User: The target is the head-to-tail stopper from an unclassified Gustavvirus, possibly just one domain of it: MNHRLGSLPTIGLNNTAPGLHEHGLAKLEIGYPCQCGETVRVSVIQPTDVWTDATAVSYHVSDLGRRAREAWGAHVRGEL

The starting antibody Fv, numbered sequentially along each chain, is: VH: EVQLVESGGGLVQPGGSLRLSCAASGFTISSYTIHWVRQAPGKGLEWVGWIRVRDGATDYADSVKGRFTISADTSKNTAYLQMNSLRAEDTAVYYCARLERDTAYWGQGTLVTVSS VL: DIQMTQSPSSLSASVGDRVTITCRASQDISDFLAWYQQKPGKAPKLLIYSADSLASGVPSRFSGSGSGTDFTLTISSLQPEDFATYYCQQEYSRPLTFGQGTKVEIK

Structure prediction before any mutation:
């Protein structure tokens, strides 16, 4: 079974993880599903008001994309 | 200095078994993933599999799945390739390696010859 | 499995020549491509990672380019120590696969 991208990446902003909502924080996350059944995930947590700033959003999306690519390579090499 | 040294190669008959060792020095294998890659005489490189030593997870090429097993002994800082049901097409120099994004460390290789 | 096809299979060149080797992937592998150099009786040596990034300690006459399916290794001015076999390798998916190799020989 090949370890390759199984479907389109997901990107989401939420505050559902423990502690985020009550501390005014939200998480931006990118997920890359693998055909192996695992998902390669990268995320960043910032105060909720950071996510209303278009410049900050653009920066964090770009940085997460770079981190996601590095994480994908590590997953394929078995490093995770 | 990071070093990997393979040993255990030799001549074996078809259907036989052989265990290769990959002794690591200069780093602790429990924090890394060790790959096995082979090269048939006069041919290119073929990935065999890896072990993530921290948790023992492994993956294998289809050509060896079910016949080869990769393991590690952290107390000896050594990875192993157990080869069973050997075939003539398994004849190759076998390398162990750390294959990371921007860095690769390879051993010198050990020759396995499968012949009647 | 992702098949990697190198071209040419061999070439002859003189010291000082510019050498270009190509590698084609059977599907899009983004920039998840490495180049290795191998001399007889020795283990492969990493030259280029992520298609175009030079590995530590590798001379700047080596360069890589490409993305997707078509990749190139270039040696800008061939030196005596560069006569070797070169392999491309993808790490976009498992199994990790290598090209069949390109042997660079002295003319």
């Amino acid at each position: 079974m090949n370890h390759r991208l199984g479907s389109l990446p997901t990107i989401g902003l939420n505050n559902t993880a423990p502690g985020l909502h009550e501390h005014g924080l939200a998480k931006l996350e990118i997920g890359y599903p693998c055909q192996c059944g695992e998902t390669v995930r990268v995320s960043v947590i910032q105060p909720t008001d950071v996510w209303t700033d278009a410049t900050a959003v653009s920066y964090h999306v770009s940085d997460l994309g770079r981190r996601a690519r590095e994480a994908w390579g590590a997953h394929v090499r078995g490093e995770l | 200095e990071v070093q990997l040294v393979e040993s255990g190669g030799g001549l074996v008959q078809p259907g036989g078994s052989l265990r290769l060792s990959c002794a690591a020095s200069g780093f602790t294998i429990s924090s890394y993933t060790i790959h096995w890659v082979r090269q048939a005489p006069g041919k290119g490189l073929e990935w065999v599999g890896w072990i993530r030593v921290r948790d023992g997870a492994t993956d294998y090429a289809d050509s060896v799945k079910g016949r080869f097993t990769i393991s590690a002994d952290t107390s000896k800082n050594t990875a192993y390739l157990q080869m069973n049901s050997l075939r003539a097409e398994d004849t190759a120099v076998y390398y162990c390696a750390r294959l990371e994004r921007d860095t690769a460390y390879w051993g010198q290789g050990t020759l396995v010859t499968v012949s009647s | 499995d992702i098949q990697m096809t190198q071209s040419p299979s061999s070439l002859s060149a003189s010291v000082g020549d510019r050498v270009t080797i190509t590698c084609r992937a059977s599907q899009d592998i983004s920039d998840f491509l490495a180049w290795y150099q191998q001399k007889p009786g020795k283990a492969p040596k990493l030259l280029i990672y992520s298609a175009d990034s030079l590995a530590s300690g590798v001379p700047s006459r080596f360069s890589g380019s490409g993305s997707g399916t078509d990749f190139t290794l270039t040696i800008s001015s061939l030196q005596p120590e560069d006569f070797a076999t070169y392999y491309c390798q993808q790490e976009y998916s498992r199994p990790l696969t290598f090209g069949q190799g390109t042997k660079v020989e002295i003319k």

Every structure and outcome here is a computed prediction, with no binding measurements behind it.

What does heavy Arg54Ser + light Pro95His do?

Advisor: Predicted affinity is much lower, and the mutant cannot be placed reliably on the target. Heavy Arg54 only grazes target Glu79 in the starting design, and light Pro95 has no consistent contact. These contacts do not explain the loss, though replacing a proline may loosen its loop.

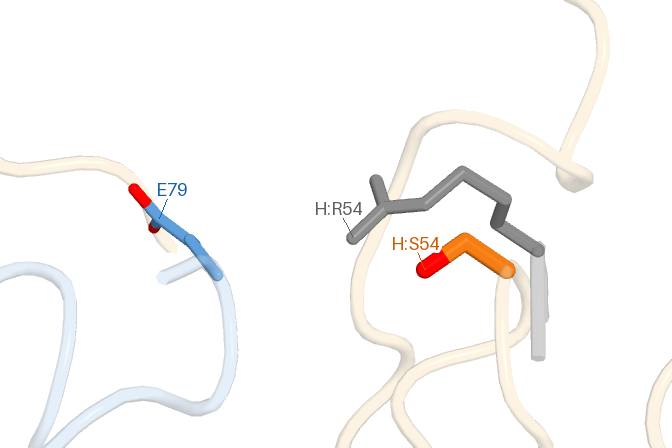
Heavy Arg54Ser near target Glu79, overlaid on the earlier pose, with the old side chain gray, the new one orange and target residues blue. Throughout, dashed lines are the polar contacts of just the one model drawn; the description keeps to bonds found in a majority of the models.

User: What about heavy Trp50Glu?

Advisor: The predicted effect is strongly negative, with no dependable binding pose. Heavy Trp50 lies against target Arg77 and Gly78. Glutamate might seem a good partner for arginine, but it probably cannot replace the ring's broad packing surface.

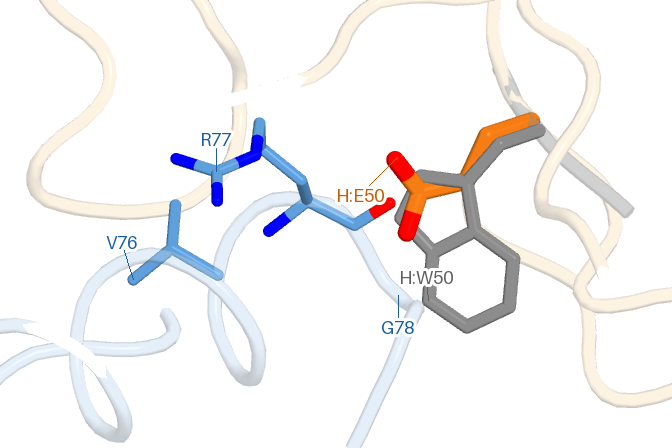
Heavy Trp50Glu overlaid on the earlier pose, with target Val76, Arg77 and Gly78.

User: And heavy Thr33Asn + light Arg94Leu?

Advisor: This mutant is predicted to bind far more weakly, and its position is uncertain. Heavy Thr33 packs against target Gly78 and hydrogen-bonds to its backbone. Light Arg94 hydrogen-bonds to target His3 and the backbone of His75 and Val76, which leucine's side chain cannot do. Either mutation could be responsible.

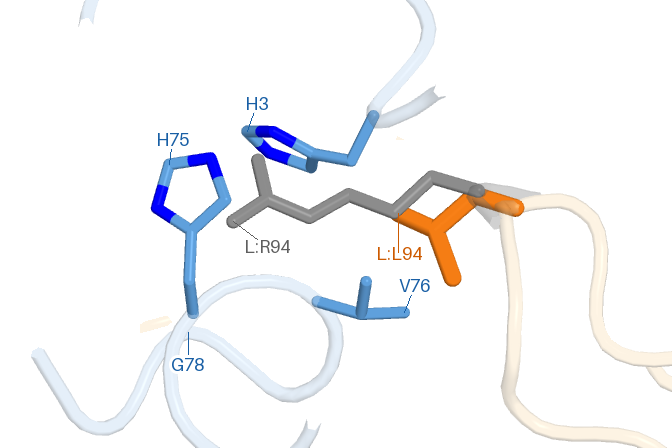
Light Arg94Leu with target His3, His75, Val76 and Gly78.

User: How does light Tyr92Met + light Pro95Val fare?

Advisor: Predicted affinity falls sharply, and no clear pose emerges. Light Tyr92 bonds to target Trp72 through its backbone, which methionine could also do. Losing the ring or the proline may instead disturb the shape of light CDR3.

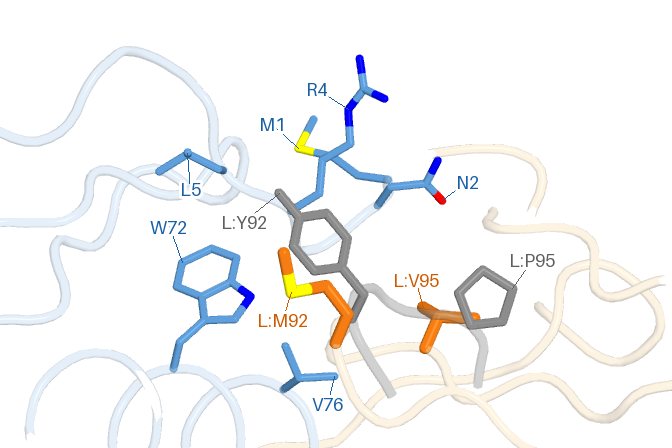
Light Tyr92Met + light Pro95Val overlaid on the earlier pose, with target residues including Arg4, Leu5 and Trp72.

User: What happens with heavy Glu100Tyr + light Ser93Thr?

Advisor: The predicted effect is negative, and the docking is uncertain. Heavy Glu100 sits near the like-charged target Glu79, while light Ser93 rests against target Arg4. Removing a repulsion sounds helpful, so any benefit may be outweighed by added bulk at either position.

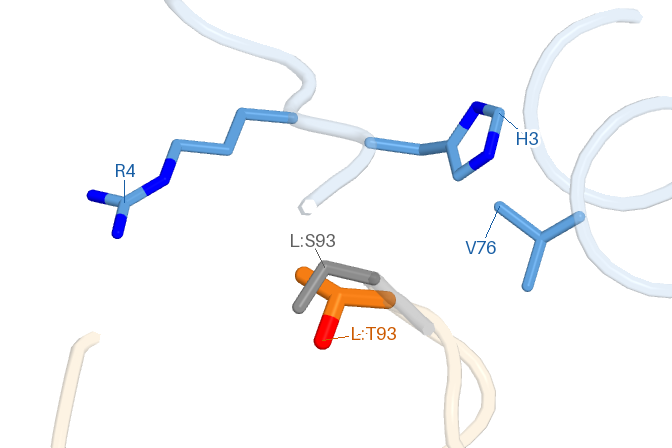
Light Ser93Thr with target His3, Arg4 and Val76.

User: Next, heavy Leu99Gln + light Leu96Val?

Advisor: The mutant is predicted to bind much more weakly and lacks a trustworthy pose. Heavy Leu99 only brushes target Arg77 and Glu79, as light Leu96 does target Val76. Such marginal contacts leave the result unexplained.

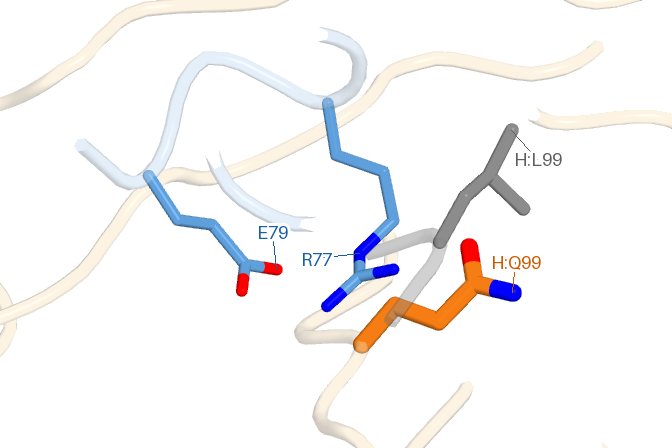
Heavy Leu99Gln with target Arg77 and Glu79.

User: What of heavy Arg101Ile + light Tyr92His?

Advisor: Predicted affinity is far lower, with the placement unresolved. Heavy Arg101 hardly reaches target Arg77, and light Tyr92 makes its backbone bond to target Trp72. The mutant gives up both a positive charge and a larger ring, and their effects cannot be separated.

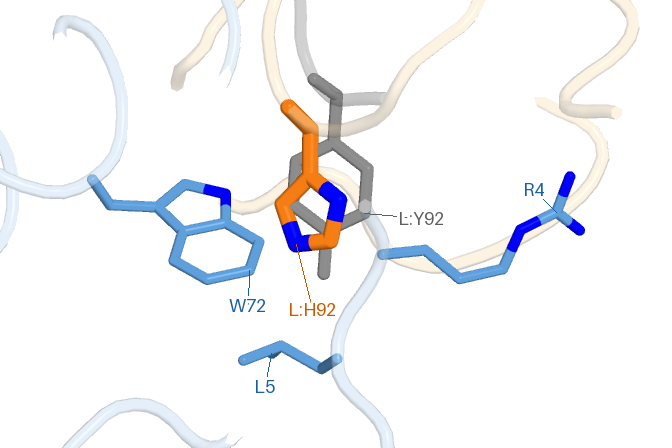
Light Tyr92His with target Arg4, Leu5 and Trp72.

User: And heavy Arg101Lys + light Arg94Thr?

Advisor: The predicted effect is strongly positive, and this mutant becomes the template. Heavy Lys101 forms a salt bridge with target Glu70, where arginine merely skimmed Arg77. Light Thr94 gives up arginine's bonds to target His75 and Val76, but hydrogen-bonds to the backbone of His3 and uses its own backbone to bond with His3 and Arg4.

Elsewhere, heavy Trp50 and Asp59 now pack against target His3, and light Asp1 pairs with target Arg4, although heavy Arg52 loses its bond to target Gly78. The shorter threonine may let the target's N-terminus settle closer, but neither mutation can take sole credit.

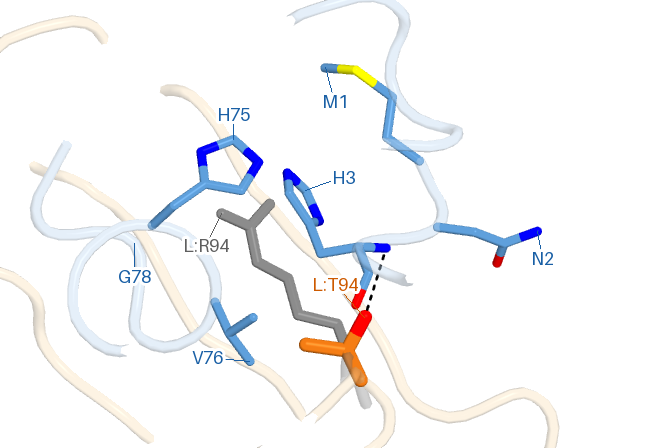
Light Arg94Thr with target residues including His3, His75 and Val76.

User: What does heavy Thr33Ala do on that template?

Advisor: It is predicted to bind more tightly and is carried forward. Alanine loses threonine's hydrogen bond to the backbone of target Gly78 but keeps the packing. Heavy Arg52 gains a salt bridge with target Glu38 and contact with Leu80, although heavy Asp55 also comes near that glutamate. A small side chain seems to allow a better fit around the target's C-terminus, worth more than the lost bond.

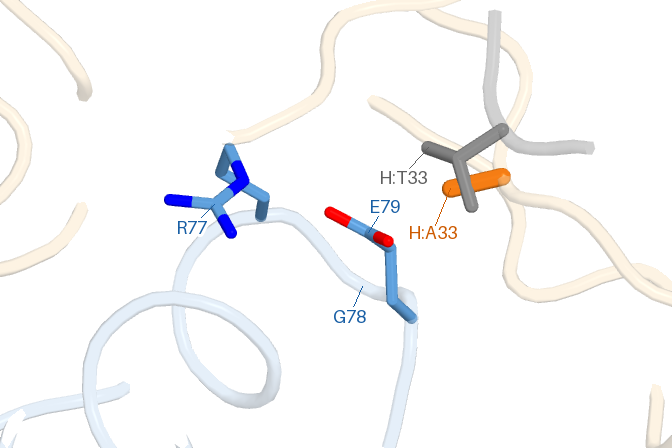
Heavy Thr33Ala with target Arg77, Gly78 and Glu79.

User: How about heavy Lys101Ser?

Advisor: Predicted affinity is lower, so the lysine stays. Serine loses the salt bridge with target Glu70 and makes only glancing contact with Arg77 and Glu79. As the only mutation here, it suggests that this charge pair contributes.

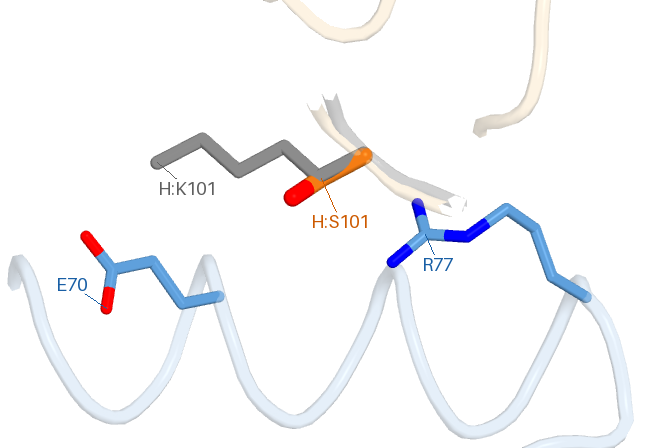
Heavy Lys101Ser with target Glu70 and Arg77.

User: And heavy Ala33His + heavy His35Tyr?

Advisor: The predicted effect is strongly negative, leaving no convincing pose. In the template, heavy Ala33 sits against target Gly78, while heavy His35 packs against target Arg77 and hydrogen-bonds to its backbone. Both replacements are larger and may crowd this stretch.

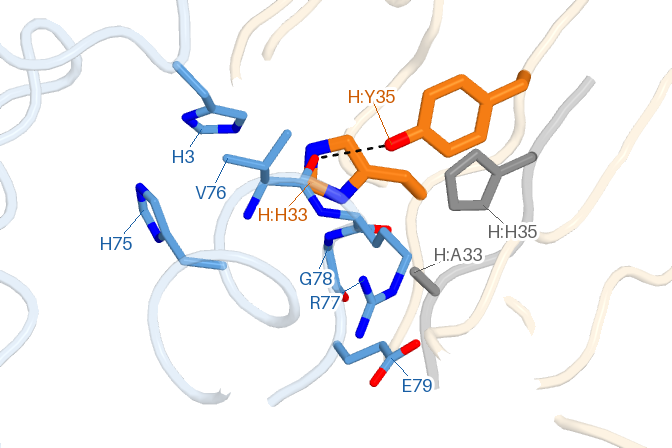
Heavy Ala33His + heavy His35Tyr with target residues including Arg77, Gly78 and Glu79.

User: What comes of heavy Leu99Arg + light Tyr92Trp?

Advisor: Predicted affinity is higher, making this the new template. Light Trp92 keeps the backbone bond and packing that tyrosine has with target Trp72, and its larger ring also reaches Leu5. Heavy Trp50 gains contact with target Val76. Heavy Arg99 trades leucine's faint contacts for a position near the like-charged target Arg77, which looks unfavorable. The tryptophan is therefore the more plausible source of the gain, though no mutant isolates it.

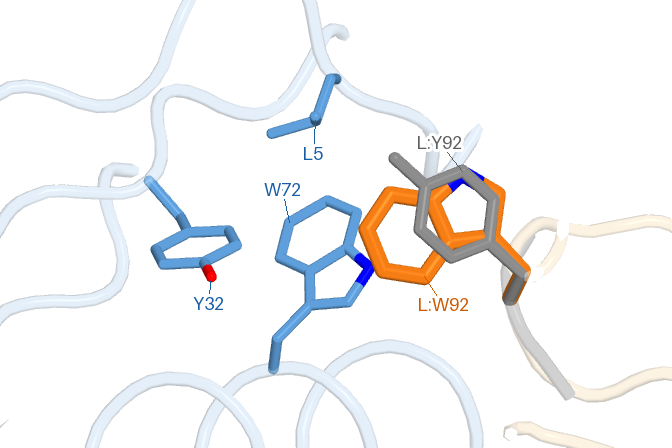
Light Tyr92Trp with target Leu5, Tyr32 and Trp72.

User: Then light Trp92Asn + light Thr94Tyr?

Advisor: This mutant is predicted to bind far more weakly, and its pose is unreliable. Asparagine lacks the ring that covers target Leu5 and Trp72, and tyrosine may be too bulky where threonine fits against target His3 and Arg4. Both changes could contribute.

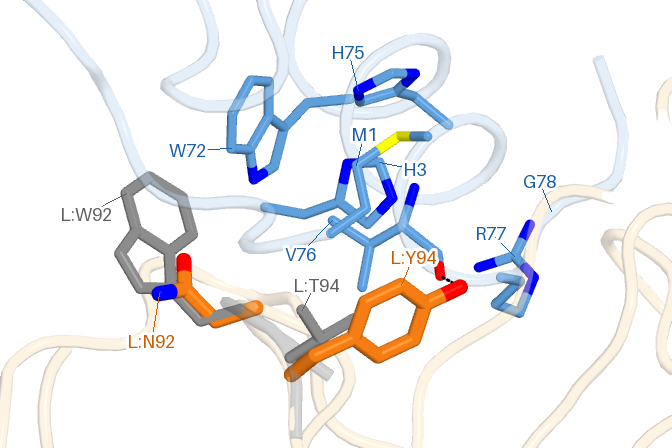
Light Trp92Asn + light Thr94Tyr with target residues including His3, Trp72 and Val76.

User: What about heavy Ala33Thr + heavy Lys101Gly?

Advisor: Predicted affinity drops a long way. Threonine restores the hydrogen bond to target Gly78, but glycine loses the salt bridge to target Glu70. Heavy Asp55 and Glu100 no longer sit near like charges on the target, yet that does not compensate. The result agrees with the earlier single mutants, which favor alanine at heavy 33 and lysine at heavy 101.

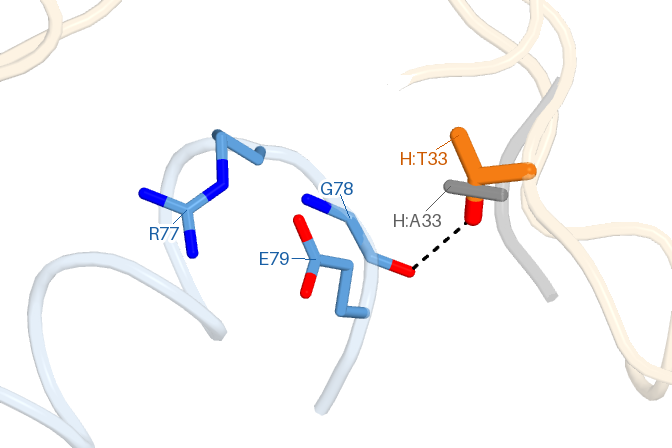
Heavy Ala33Thr with target Arg77, Gly78 and Glu79.

User: And light Asp31Arg + light Pro95Thr?

Advisor: The predicted effect is strongly negative, with no well-defined complex. Light Asp31 forms a salt bridge with target Arg69 in the template, so reversing its charge probably turns attraction into repulsion. Light Pro95 only grazes target Arg4, but its loss may also matter through loop shape.

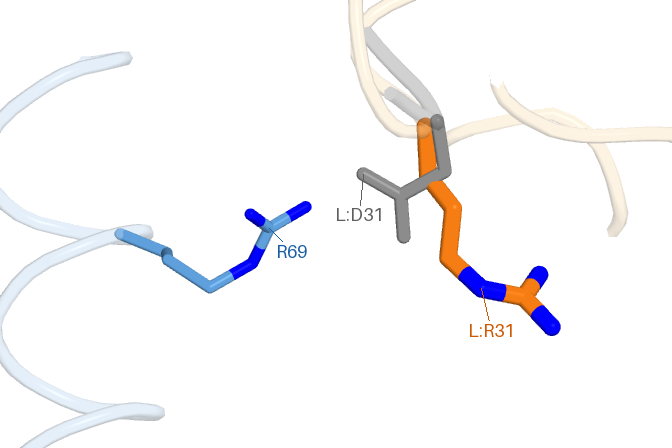
Light Asp31Arg overlaid on the earlier pose, with target Arg69.

User: Which design is best overall?

Advisor: It carries heavy Thr33Ala + heavy Leu99Arg + heavy Arg101Lys + light Tyr92Trp + light Arg94Thr. Its predicted affinity is far higher than the starting design's, and its interface is modelled with confidence.

Its sequence is: VH: EVQLVESGGGLVQPGGSLRLSCAASGFTISSYAIHWVRQAPGKGLEWVGWIRVRDGATDYADSVKGRFTISADTSKNTAYLQMNSLRAEDTAVYYCARREKDTAYWGQGTLVTVSS VL: DIQMTQSPSSLSASVGDRVTITCRASQDISDFLAWYQQKPGKAPKLLIYSADSLASGVPSRFSGSGSGTDFTLTISSLQPEDFATYYCQQEWSTPLTFGQGTKVEIK

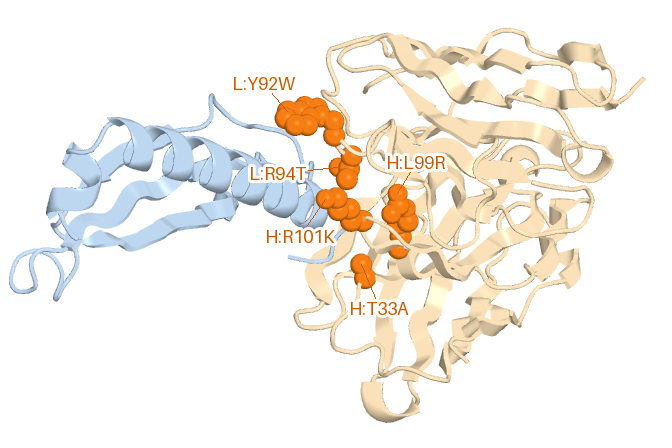
The whole final complex, with the target pale blue, the binder pale orange and side chains that differ from the start as orange spheres.

User: What does this target want from a binder?

Advisor: The predictions favor gripping its C-terminal helix and tail together with its N-terminus. Around target Arg77 and Gly78, they favor a small alanine at heavy 33, a hydrogen-bonding histidine at heavy 35 and a broad tryptophan at heavy 50. Along the helix, light Phe32 covers target Arg69, Trp72 and Gly73, and a large aromatic at light 92 spans target Trp72 and Leu5. A compact, polar threonine at light 94 appears to suit target His3 and Arg4.

Complementary charges complete the modelled interface. Heavy Lys101 and Arg52 meet target Glu70 and Glu38, while light Asp31, Glu91 and Asp1 meet target Arg69, Arg77 and Arg4, respectively.

The predictions argue most directly against glutamate in place of heavy Trp50 and against losing the positive charge at heavy 101. With less certainty, because the mutations come in pairs, they also disfavor bulk at heavy 33 and 35, smaller residues at light 92, leucine or tyrosine at light 94, a positive charge at light 31 and replacement of light Pro95.